# Designing an antibody against 7,8-dihydroneopterin aldolase

The antibody covers a largely helical surface of bacterial 7,8-dihydroneopterin aldolase, rich in arginine and glutamate, with a few nonpolar side chains among them. Nothing here has been tested at the bench: structures and outcomes alike are computed.

Target sequence: MTDRLLLDDVRFYGQHGVTPAEREVGAWYSVDAELGIDLSAACVSDDLAATIDYHRVAQRIVEIGTGPPVNLIERLAGMIAESLLREFPARDVRVRVRKLTPPLGFIGTPGVELMRTR

Starting antibody Fv: VH: EVQLLESGGGVVQPGGSLRLSCAASGFTFSRYAMNWVRQAPGRGLEWVSAIIGLGGNKYYADSVKGRFTISRDNSKNTLYLQMNSLRAEDTAVYYCAKDNYDFVNPTDDFYFDYWGQGTLVTVSS VL: DIVMTQSPLSLPVTPGEPASISCRSSQSFSNEEGNKYFDWYLQKPGQSPQLLIYLASKRYSGVPDRFSGSGSGTDFTLKISRVEAEDVGVYYCMQSLDFPFTFGQGTRLEIK

Folding the sequences together gives this model.
């Protein structure tokens, strides 16, 4: 399966982290998502019903990201990946989460990338 | 105690319409996927439709696409199935089923943990 | 659509003896995350369906330990180690791997 729907740099402010200070301050997050889906019908019909609406995908990522805090960006990425896989007609997903404003200045943008299949 | 109570079944002529309701209680309705499953008299189970995700993504069996519409009203804890252009083969007991998939805390679990008692729809001339 | 084929369709059993029900899928469940998306349900006479086994092998709360599920790929099995009178009903496998979700035809378990 080679067709993919891409969303890059979906941003939200979230209060995820293991320390109280980290959770209180919060950080900006950037999410890249790739959804495996057969796009052949949409490429011909020009019909939104034949594809995944990326606006709804972006909204869902932000809803998870601004929802109840979690400790690890791994858990955040996992929740996003499972949501995209379960709630949309995607055969597989790749999700990359980066924390843009980490508490330590010697790390630019720590991140996690997950791949999940049905 | 989780409860699912279907209503709205009855007898209709071919080409007619019905709206089924499923009143839910005992859980946070808005957090979970909901499904309709039907069973024709003396026959097996057939999945009909699902509504999944906070955005209300809707899925249908091929046999009902374009004729049936699933919807939910989270303020009323109620699931609906609007059935139009009914056919004799739509005659069945319709069950509402709660999915274990939690929209707020997504996991890789997915199964129908609670079912209602069913409501009978009869399509006959 | 993924076709789920159960065998046997009718299963008369002597009380106290084991029973085995097979379900074969037209599409493999061999993913890296295990045997997700495969369940077993029981419909007792006059009742709504109830969950027995999820994730192919895990017993749902309240299900007796005489019920067990196993399998992977395309072949799955439900076993009852010692059938009791209350086990009478129709057993269905179900896949939620892909839309539309589909059930097997059902296996009617009866006491002979």
């Amino acid at each position: 399966m080679t067709d993919r729907l891409l969303l890059d740099d979906v941003r939200f402010y979230g209060q995820h982290g293991v320390t109280p200070a980290e959770r209180e301050v919060g950080a900006w997050y950037s999410v890249d998502a790739e959804l495996g889906i057969d796009l052949s019908a949409a490429c011909v019909s020009d019909d939104l019903a034949a594809t995944i609406d990326y606006h709804r995908v972006a909204q869902r990522i932000v809803e998870i990201g601004t929802g109840p805090p979690v400790n690890l960006i791994e858990r955040l990425a996992g929740m996003i990946a499972e949501s995209l896989l379960r709630e949309f007609p995607a055969r597989d997903v790749r999700v990359r989460v980066r924390k843009l404003t980490p508490p330590l200045g010697f790390i630019g943008t720590p991140g996690v990338e997950l791949m999940r299949t049905r | 105690e989780v409860q699912l109570l279907e209503s709205g079944g009855g007898v209709v002529q071919p080409g007619g319409s019905l709206r089924l309701s499923c009143a839910a209680s005992g859980f946070t309705f808005s957090r979970y996927a909901m499904n309709w499953v039907r069973q024709a008299p003396g026959r097996g189970l057939e999945w009909v439709s699902a509504i999944i995700g906070l955005g209300g993504n809707k899925y249908y069996a091929d046999s009902v696409k374009g004729r049936f519409t699933i919807s939910r009203d989270n303020s009323k804890n109620t699931l609906y199935l609007q059935m139009n252009s009914l056919r004799a083969e739509d005659t069945a007991v319709y069950y509402c089923a709660k999915d274990n998939y939690d929209f707020v805390n997504p996991t890789d679990d997915f199964y129908f943990d609670y079912w209602g008692q069913g409501t009978l729809v009869t399509v006959s001339s | 659509d993924i076709v789920m084929t159960q065998s046997p369709l009718s299963l008369p059993v002597t009380p106290g003896e084991p029973a085995s029900i097979s379900c074969r899928s037209s599409q493999s469940f061999s993913n890296e995350e295990g045997n997700k998306y495969f369940d077993w349900y029981l419909q007792k006479p006059g009742q709504s369906p109830q969950l027995l086994i999820y994730l192919a092998s895990k017993r749902y709360s309240g299900v007796p330990d005489r019920f067990s599920g196993s399998g992977s790929g395309t072949d799955f099995t439900l076993k009852i180690s010692r059938v009791e009178a209350e086990d009478v009903g129709v057993y269905y496998c179900m896949q939620s791997l892909d839309f539309p979700f589909t059930f097997g035809q059902g296996t009617r378990l009866e006491i002979k």

Antibody residues are marked HC (heavy chain) or LC (light chain), and unmarked residues belong to the target. Numbering is sequential along each chain. Each step is compared with the baseline, the best design so far.

## Step 1: HC Y59F and HC F110A

HC Tyr59 hydrogen-bonds to the Glu87 backbone and touches Pro89, while HC Phe110 rests against Arg86. What happens when they become phenylalanine and alanine?

Prediction: The pair is predicted to be harmless, and the baseline stays. HC Phe59 lies against Glu87, Phe88 and Pro89, HC Ala110 only grazes Arg86, and LC Asn31 gains a hydrogen bond to the Thr117 backbone. Gains and losses may cancel.

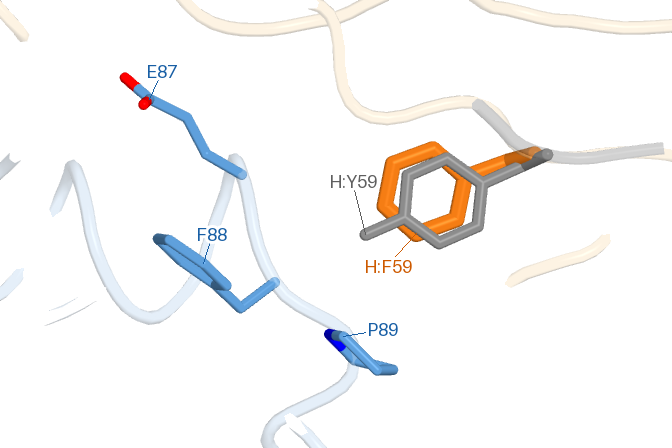
HC Y59F beside Glu87, Phe88 and Pro89, with the old side chain gray, the new one orange and target residues blue. Dashes in these pictures mark polar contacts in a single prediction; a bond that most other predictions lack is treated as absent in the text.

## Step 2: HC N105W

HC Asn105 hydrogen-bonds to Arg75. How does tryptophan fare there?

Prediction: It ranks about level and is not kept. The ring meets Pro68, Val70 and Met79, but Arg75 loses its hydrogen bonds to this position and HC Pro106. Added nonpolar contact seems to offset the lost polar bonds.

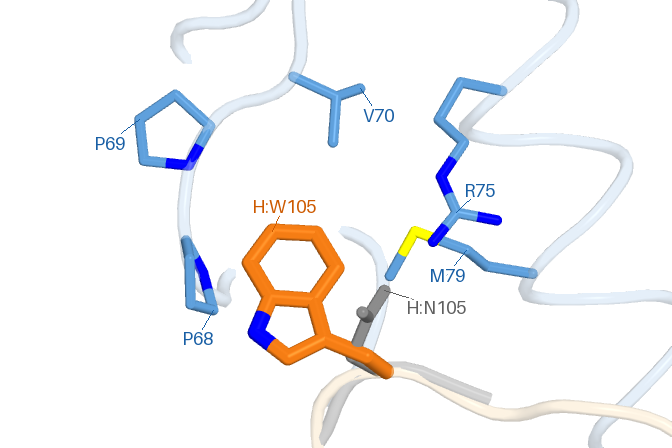
HC N105W with Pro68, Pro69, Val70, Arg75 and Met79.

## Step 3: HC N57R and LC E33L

HC Asn57 hydrogen-bonds to Arg56 and the Glu87 backbone, while LC Glu33 forms a salt bridge with Arg116 and sits near the like-charged Glu82. What do arginine and leucine do here?

Prediction: Predicted affinity falls sharply, so the baseline stands. No reliable pose emerges. Repulsion between HC Arg57 and Arg56 is plausible, though removing the salt bridge could also matter.

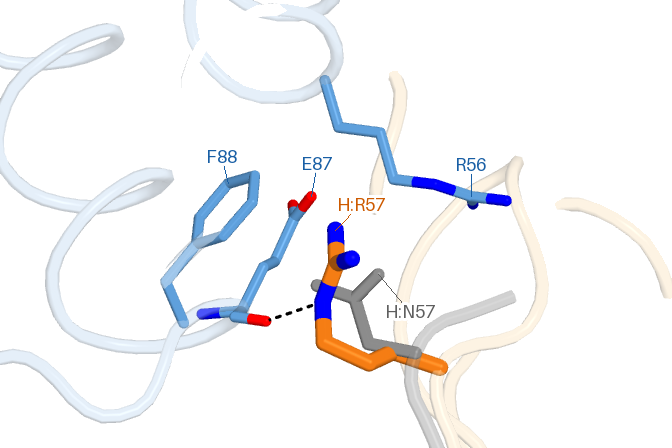
HC N57R with Arg56, Glu87 and Phe88.

## Step 4: HC Y101F and LC Y37F

HC Tyr101 touches Arg86 and Glu87, hydrogen-bonding to the latter, and LC Tyr37 lies against Arg86 and Arg118. What if both become phenylalanine?

Prediction: The variant underperforms in silico and is dropped. Both rings keep their neighbours, but the hydrogen bond to Glu87 disappears. That is a likely cost, although neither substitution is tested alone.

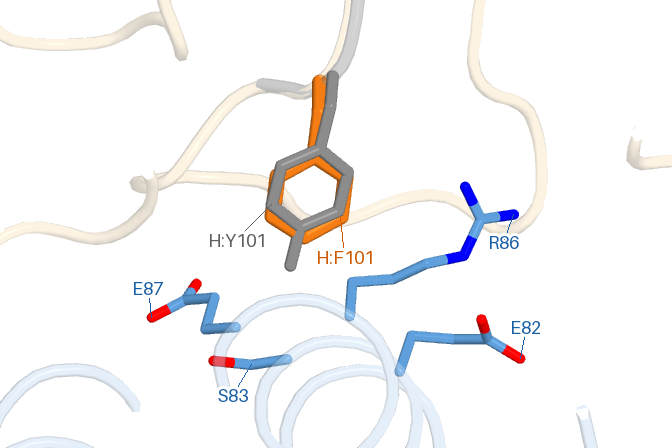
HC Y101F with Glu82, Ser83, Arg86 and Glu87.

## Step 5: HC T107K

HC Thr107 makes only faint contact with Arg75 and Glu82. How does lysine compare?

Prediction: Predicted affinity rises, and HC T107K enters the baseline. The lysine is just as loosely engaged, but HC Pro106 now meets Glu82, the LC Leu97 backbone hydrogen-bonds to Arg86, and LC Glu33 no longer sits close to Glu82. The benefit may therefore be indirect.

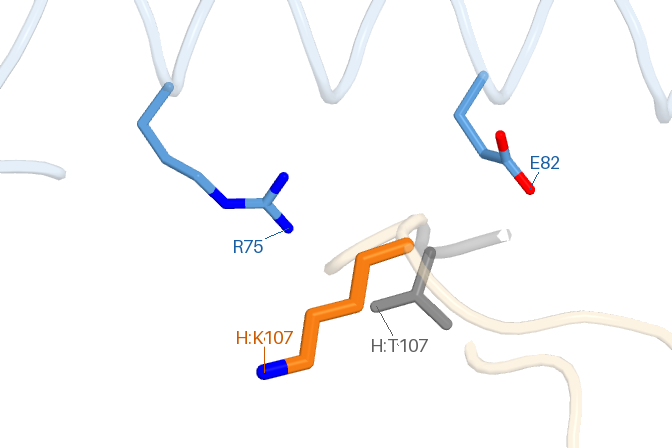
HC T107K with Arg75 and Glu82.

## Step 6: LC D98L

In this baseline, LC Asp98 forms a salt bridge with Arg118. What follows from a leucine?

Prediction: The ranking hardly moves, and the aspartate stays. Leucine just brushes Arg91 and Arg118, suggesting that the salt bridge adds little.

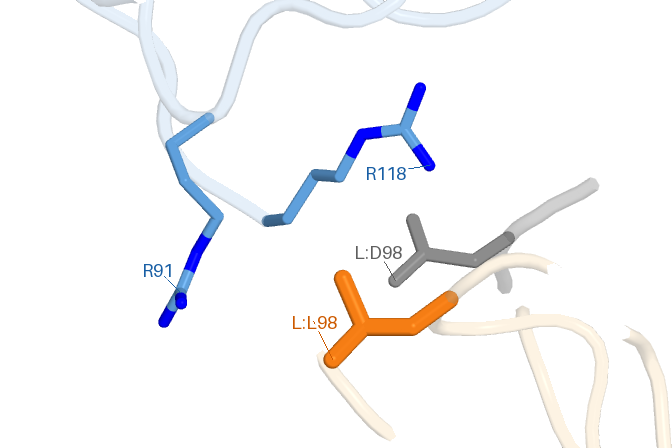
LC D98L with Arg91 and Arg118.

## Step 7: HC I52K and HC V104W

HC Ile52 rests against Glu87, and HC Val104 against Pro68. How do lysine and tryptophan perform in their places?

Prediction: This is expected to be a far weaker binder and is set aside. It cannot be placed confidently on the target. Burying a charge or crowding Pro68 with a large ring could be responsible.

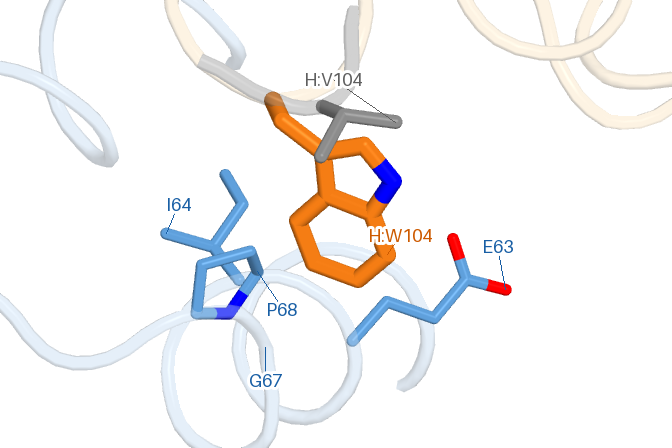
HC V104W, overlaid on the baseline pose, with Glu63, Ile64, Gly67 and Pro68.

## Step 8: HC G56K

HC Gly56 lightly touches Arg56. What does a lysine side chain do here?

Prediction: The design ranks far lower, so glycine remains. The pose shifts, lysine scarcely reaches Arg56 and Gln59, and the backbones of LC Ser96 and LC Leu97 lose their hydrogen bonds to Arg86. The loop may need glycine's flexibility, or Arg56 may repel the new charge.

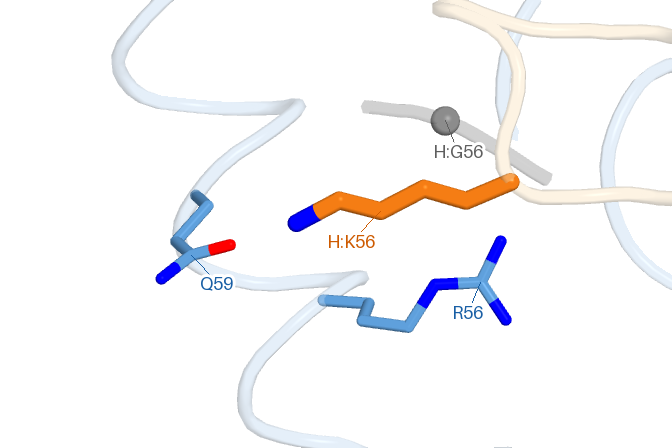
HC G56K with Arg56 and Gln59.

## Step 9: HC Y101F and LC Y37F

With HC Lys107 present, HC Tyr101 touches and hydrogen-bonds to Glu87, while LC Tyr37 contacts Arg86. How do two phenylalanines fare in this setting?

Prediction: They are again predicted to be harmful and are not kept. HC Phe101 touches Glu82, Ser83, Arg86 and Glu87, and LC Phe37 moves to Arg118. New salt bridges elsewhere apparently fail to repay the lost hydrogen bonds to Glu87 and Arg86.

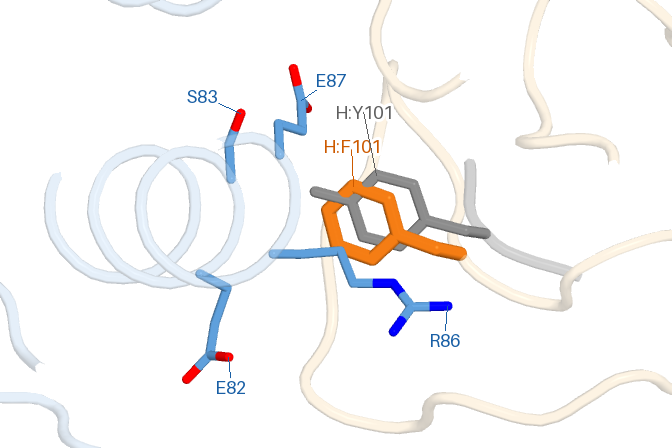
HC Y101F among Glu82, Ser83, Arg86 and Glu87.

## Step 10: HC R31N and HC K107L

HC Arg31 has no lasting target contact, and HC Lys107 grazes Arg75 and Glu82. What do asparagine and leucine change?

Prediction: The pair outperforms the baseline in silico, and both are carried forward. HC Asn31 remains unengaged, while HC Leu107 settles against Arg75, which loses its hydrogen bond to HC Pro106. Leucine may suit arginine's hydrocarbon stem, and shedding positive charge may suit this arginine-rich surface, but the contributions cannot be separated.

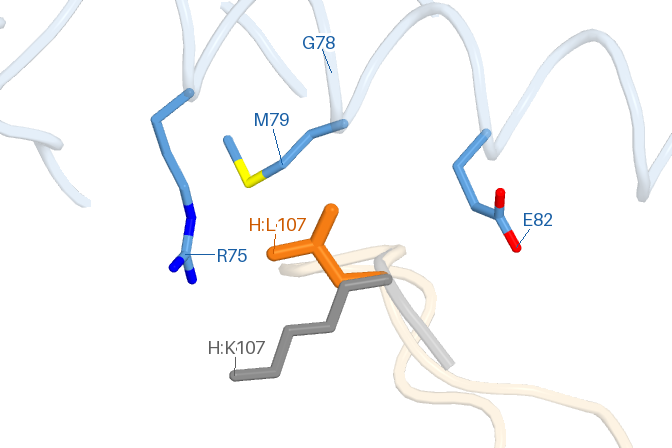
HC K107L with Arg75, Gly78, Met79 and Glu82.

## Step 11: HC G55D and HC Y101R

The HC Gly55 backbone hydrogen-bonds to Glu63, and HC Tyr101 touches and hydrogen-bonds to Glu87. What if they become aspartate and arginine?

Prediction: Predicted affinity falls steeply, and neither is adopted. There is no dependable pose to inspect. Aspartate may repel Glu63, or arginine may fit poorly in the aromatic ring's place.

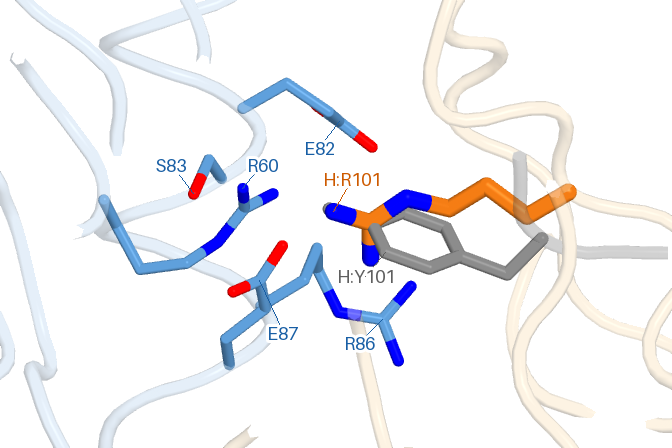
HC Y101R, overlaid on the baseline pose, with Arg60, Glu82, Ser83, Arg86 and Glu87.

## Step 12: HC L54I and HC D108G

HC Leu54 lies against Glu63 and hydrogen-bonds to it through the backbone, while HC Asp108 skims Glu82. How do isoleucine and glycine compare?

Prediction: The variant ranks lower, leaving the baseline unchanged. HC Ile54 hardly reaches Glu63, and HC Gly108 only brushes Glu82 and Arg86. Leucine's fit against Glu63 may be missed, though glycine could also loosen its own loop.

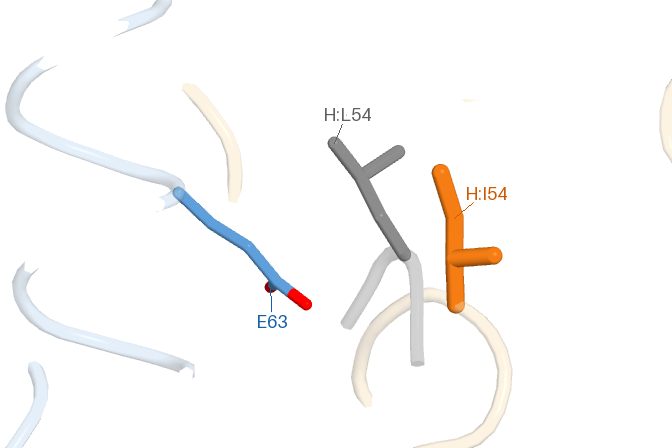
HC L54I with Glu63.

## Step 13: HC L54K

HC Leu54 meets Glu63 through both packing and a backbone hydrogen bond. What does lysine do opposite this acidic residue?

Prediction: A weaker binder is expected, so leucine stays. Lysine finds no stable partner, and HC Gly55 also loses its bond to Glu63. As with isoleucine, the loop seems to need leucine's shape to sit against the helix.

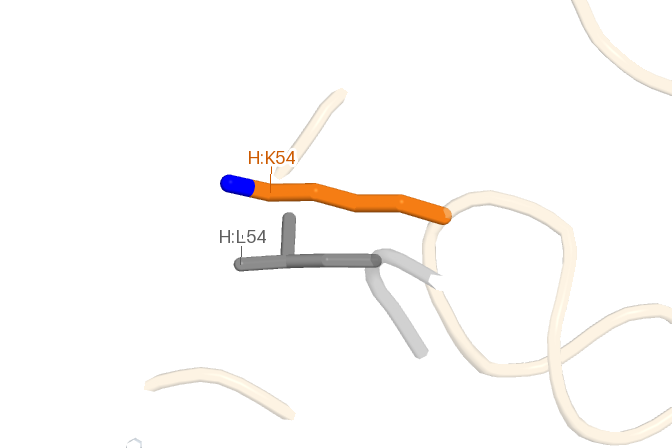
HC L54K, with the baseline antibody overlaid on the new pose and no target residue near enough to draw.

## Step 14: LC L97E and LC D98L

Arg118 takes a backbone hydrogen bond from LC Leu97 and a salt bridge from LC Asp98. What happens with glutamate and leucine, respectively?

Prediction: The pair is predicted to be helpful and joins the baseline. The LC Glu97 backbone bonds to Arg86 and Arg118, and LC Leu98 rests on Pro89. LC Phe29 also meets Arg91, and LC Asn31 forms a backbone-to-backbone hydrogen bond with Arg118. Since LC D98L alone is neutral on an earlier baseline, the gain probably involves the glutamate, whose charge suits the nearby arginines.

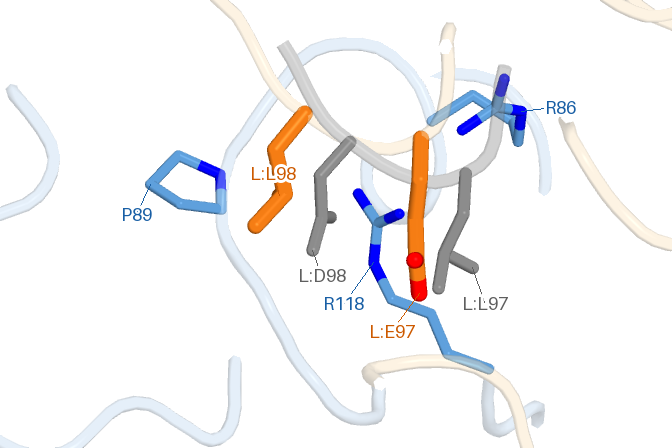
LC L97E and LC D98L with Arg86, Pro89 and Arg118.

## Step 15: HC I52E and HC D109W

HC Ile52 touches Glu87, while HC Asp109 forms a salt bridge with Arg86 near the like-charged Glu82. What comes of glutamate and tryptophan here?

Prediction: The variant underperforms badly in silico and is discarded. Its pose is too uncertain to interpret, but repulsion from Glu87 and removal of the salt bridge are both plausible causes.

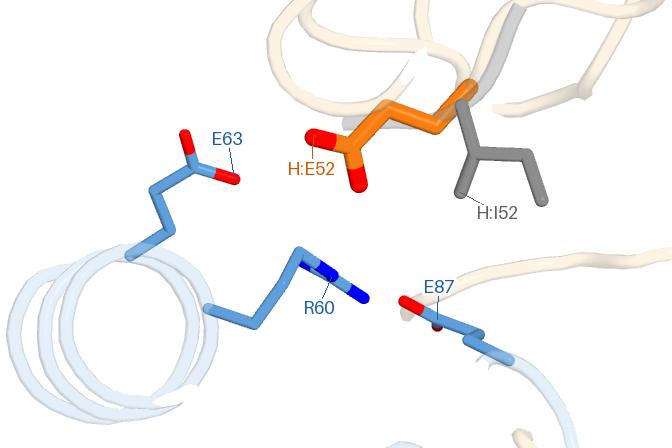
HC I52E, overlaid on the baseline pose, with Arg60, Glu63 and Glu87.

## Which design comes out on top?

The design from step 14 carries HC R31N, HC T107L, LC L97E and LC D98L. It ranks far higher than the start, with a confidently predicted interface.

Final antibody Fv: VH: EVQLLESGGGVVQPGGSLRLSCAASGFTFSNYAMNWVRQAPGRGLEWVSAIIGLGGNKYYADSVKGRFTISRDNSKNTLYLQMNSLRAEDTAVYYCAKDNYDFVNPLDDFYFDYWGQGTLVTVSS VL: DIVMTQSPLSLPVTPGEPASISCRSSQSFSNEEGNKYFDWYLQKPGQSPQLLIYLASKRYSGVPDRFSGSGSGTDFTLKISRVEAEDVGVYYCMQSELFPFTFGQGTRLEIK

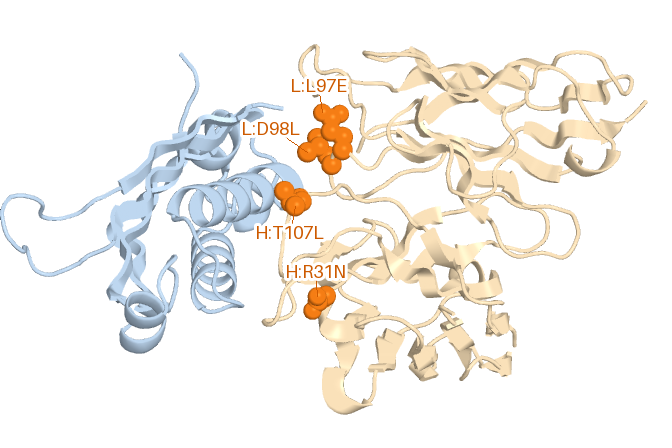
The final complex, with the target pale blue, the antibody pale orange and side chains that differ from the start as orange spheres.

## What does this target want from a binder?

The predictions favor surrounding Glu87 with nonpolar HC Ile52 and hydrogen-bonding HC Tyr101, and meeting Arg86 with acidic HC Asp109, aromatic LC Tyr37 and LC backbone oxygens. Near Glu63 and Arg56, they favor keeping HC Leu54, the small HC Gly55 and HC Gly56, and neutral, polar HC Asn57.

The top-ranked design adds HC Leu107 against Arg75, LC Leu98 against Pro89 and acidic LC Glu97 near Arg86 and Arg118. HC positions 59, 105 and 110 appear more tolerant.

The predictions argue against removing the hydroxyls of HC Tyr101 and LC Tyr37 together, and against adding charge at HC positions 52 and 54 to 57, though several of those substitutions are tested only in pairs. A nearby opposite charge on the target does not guarantee a predicted gain.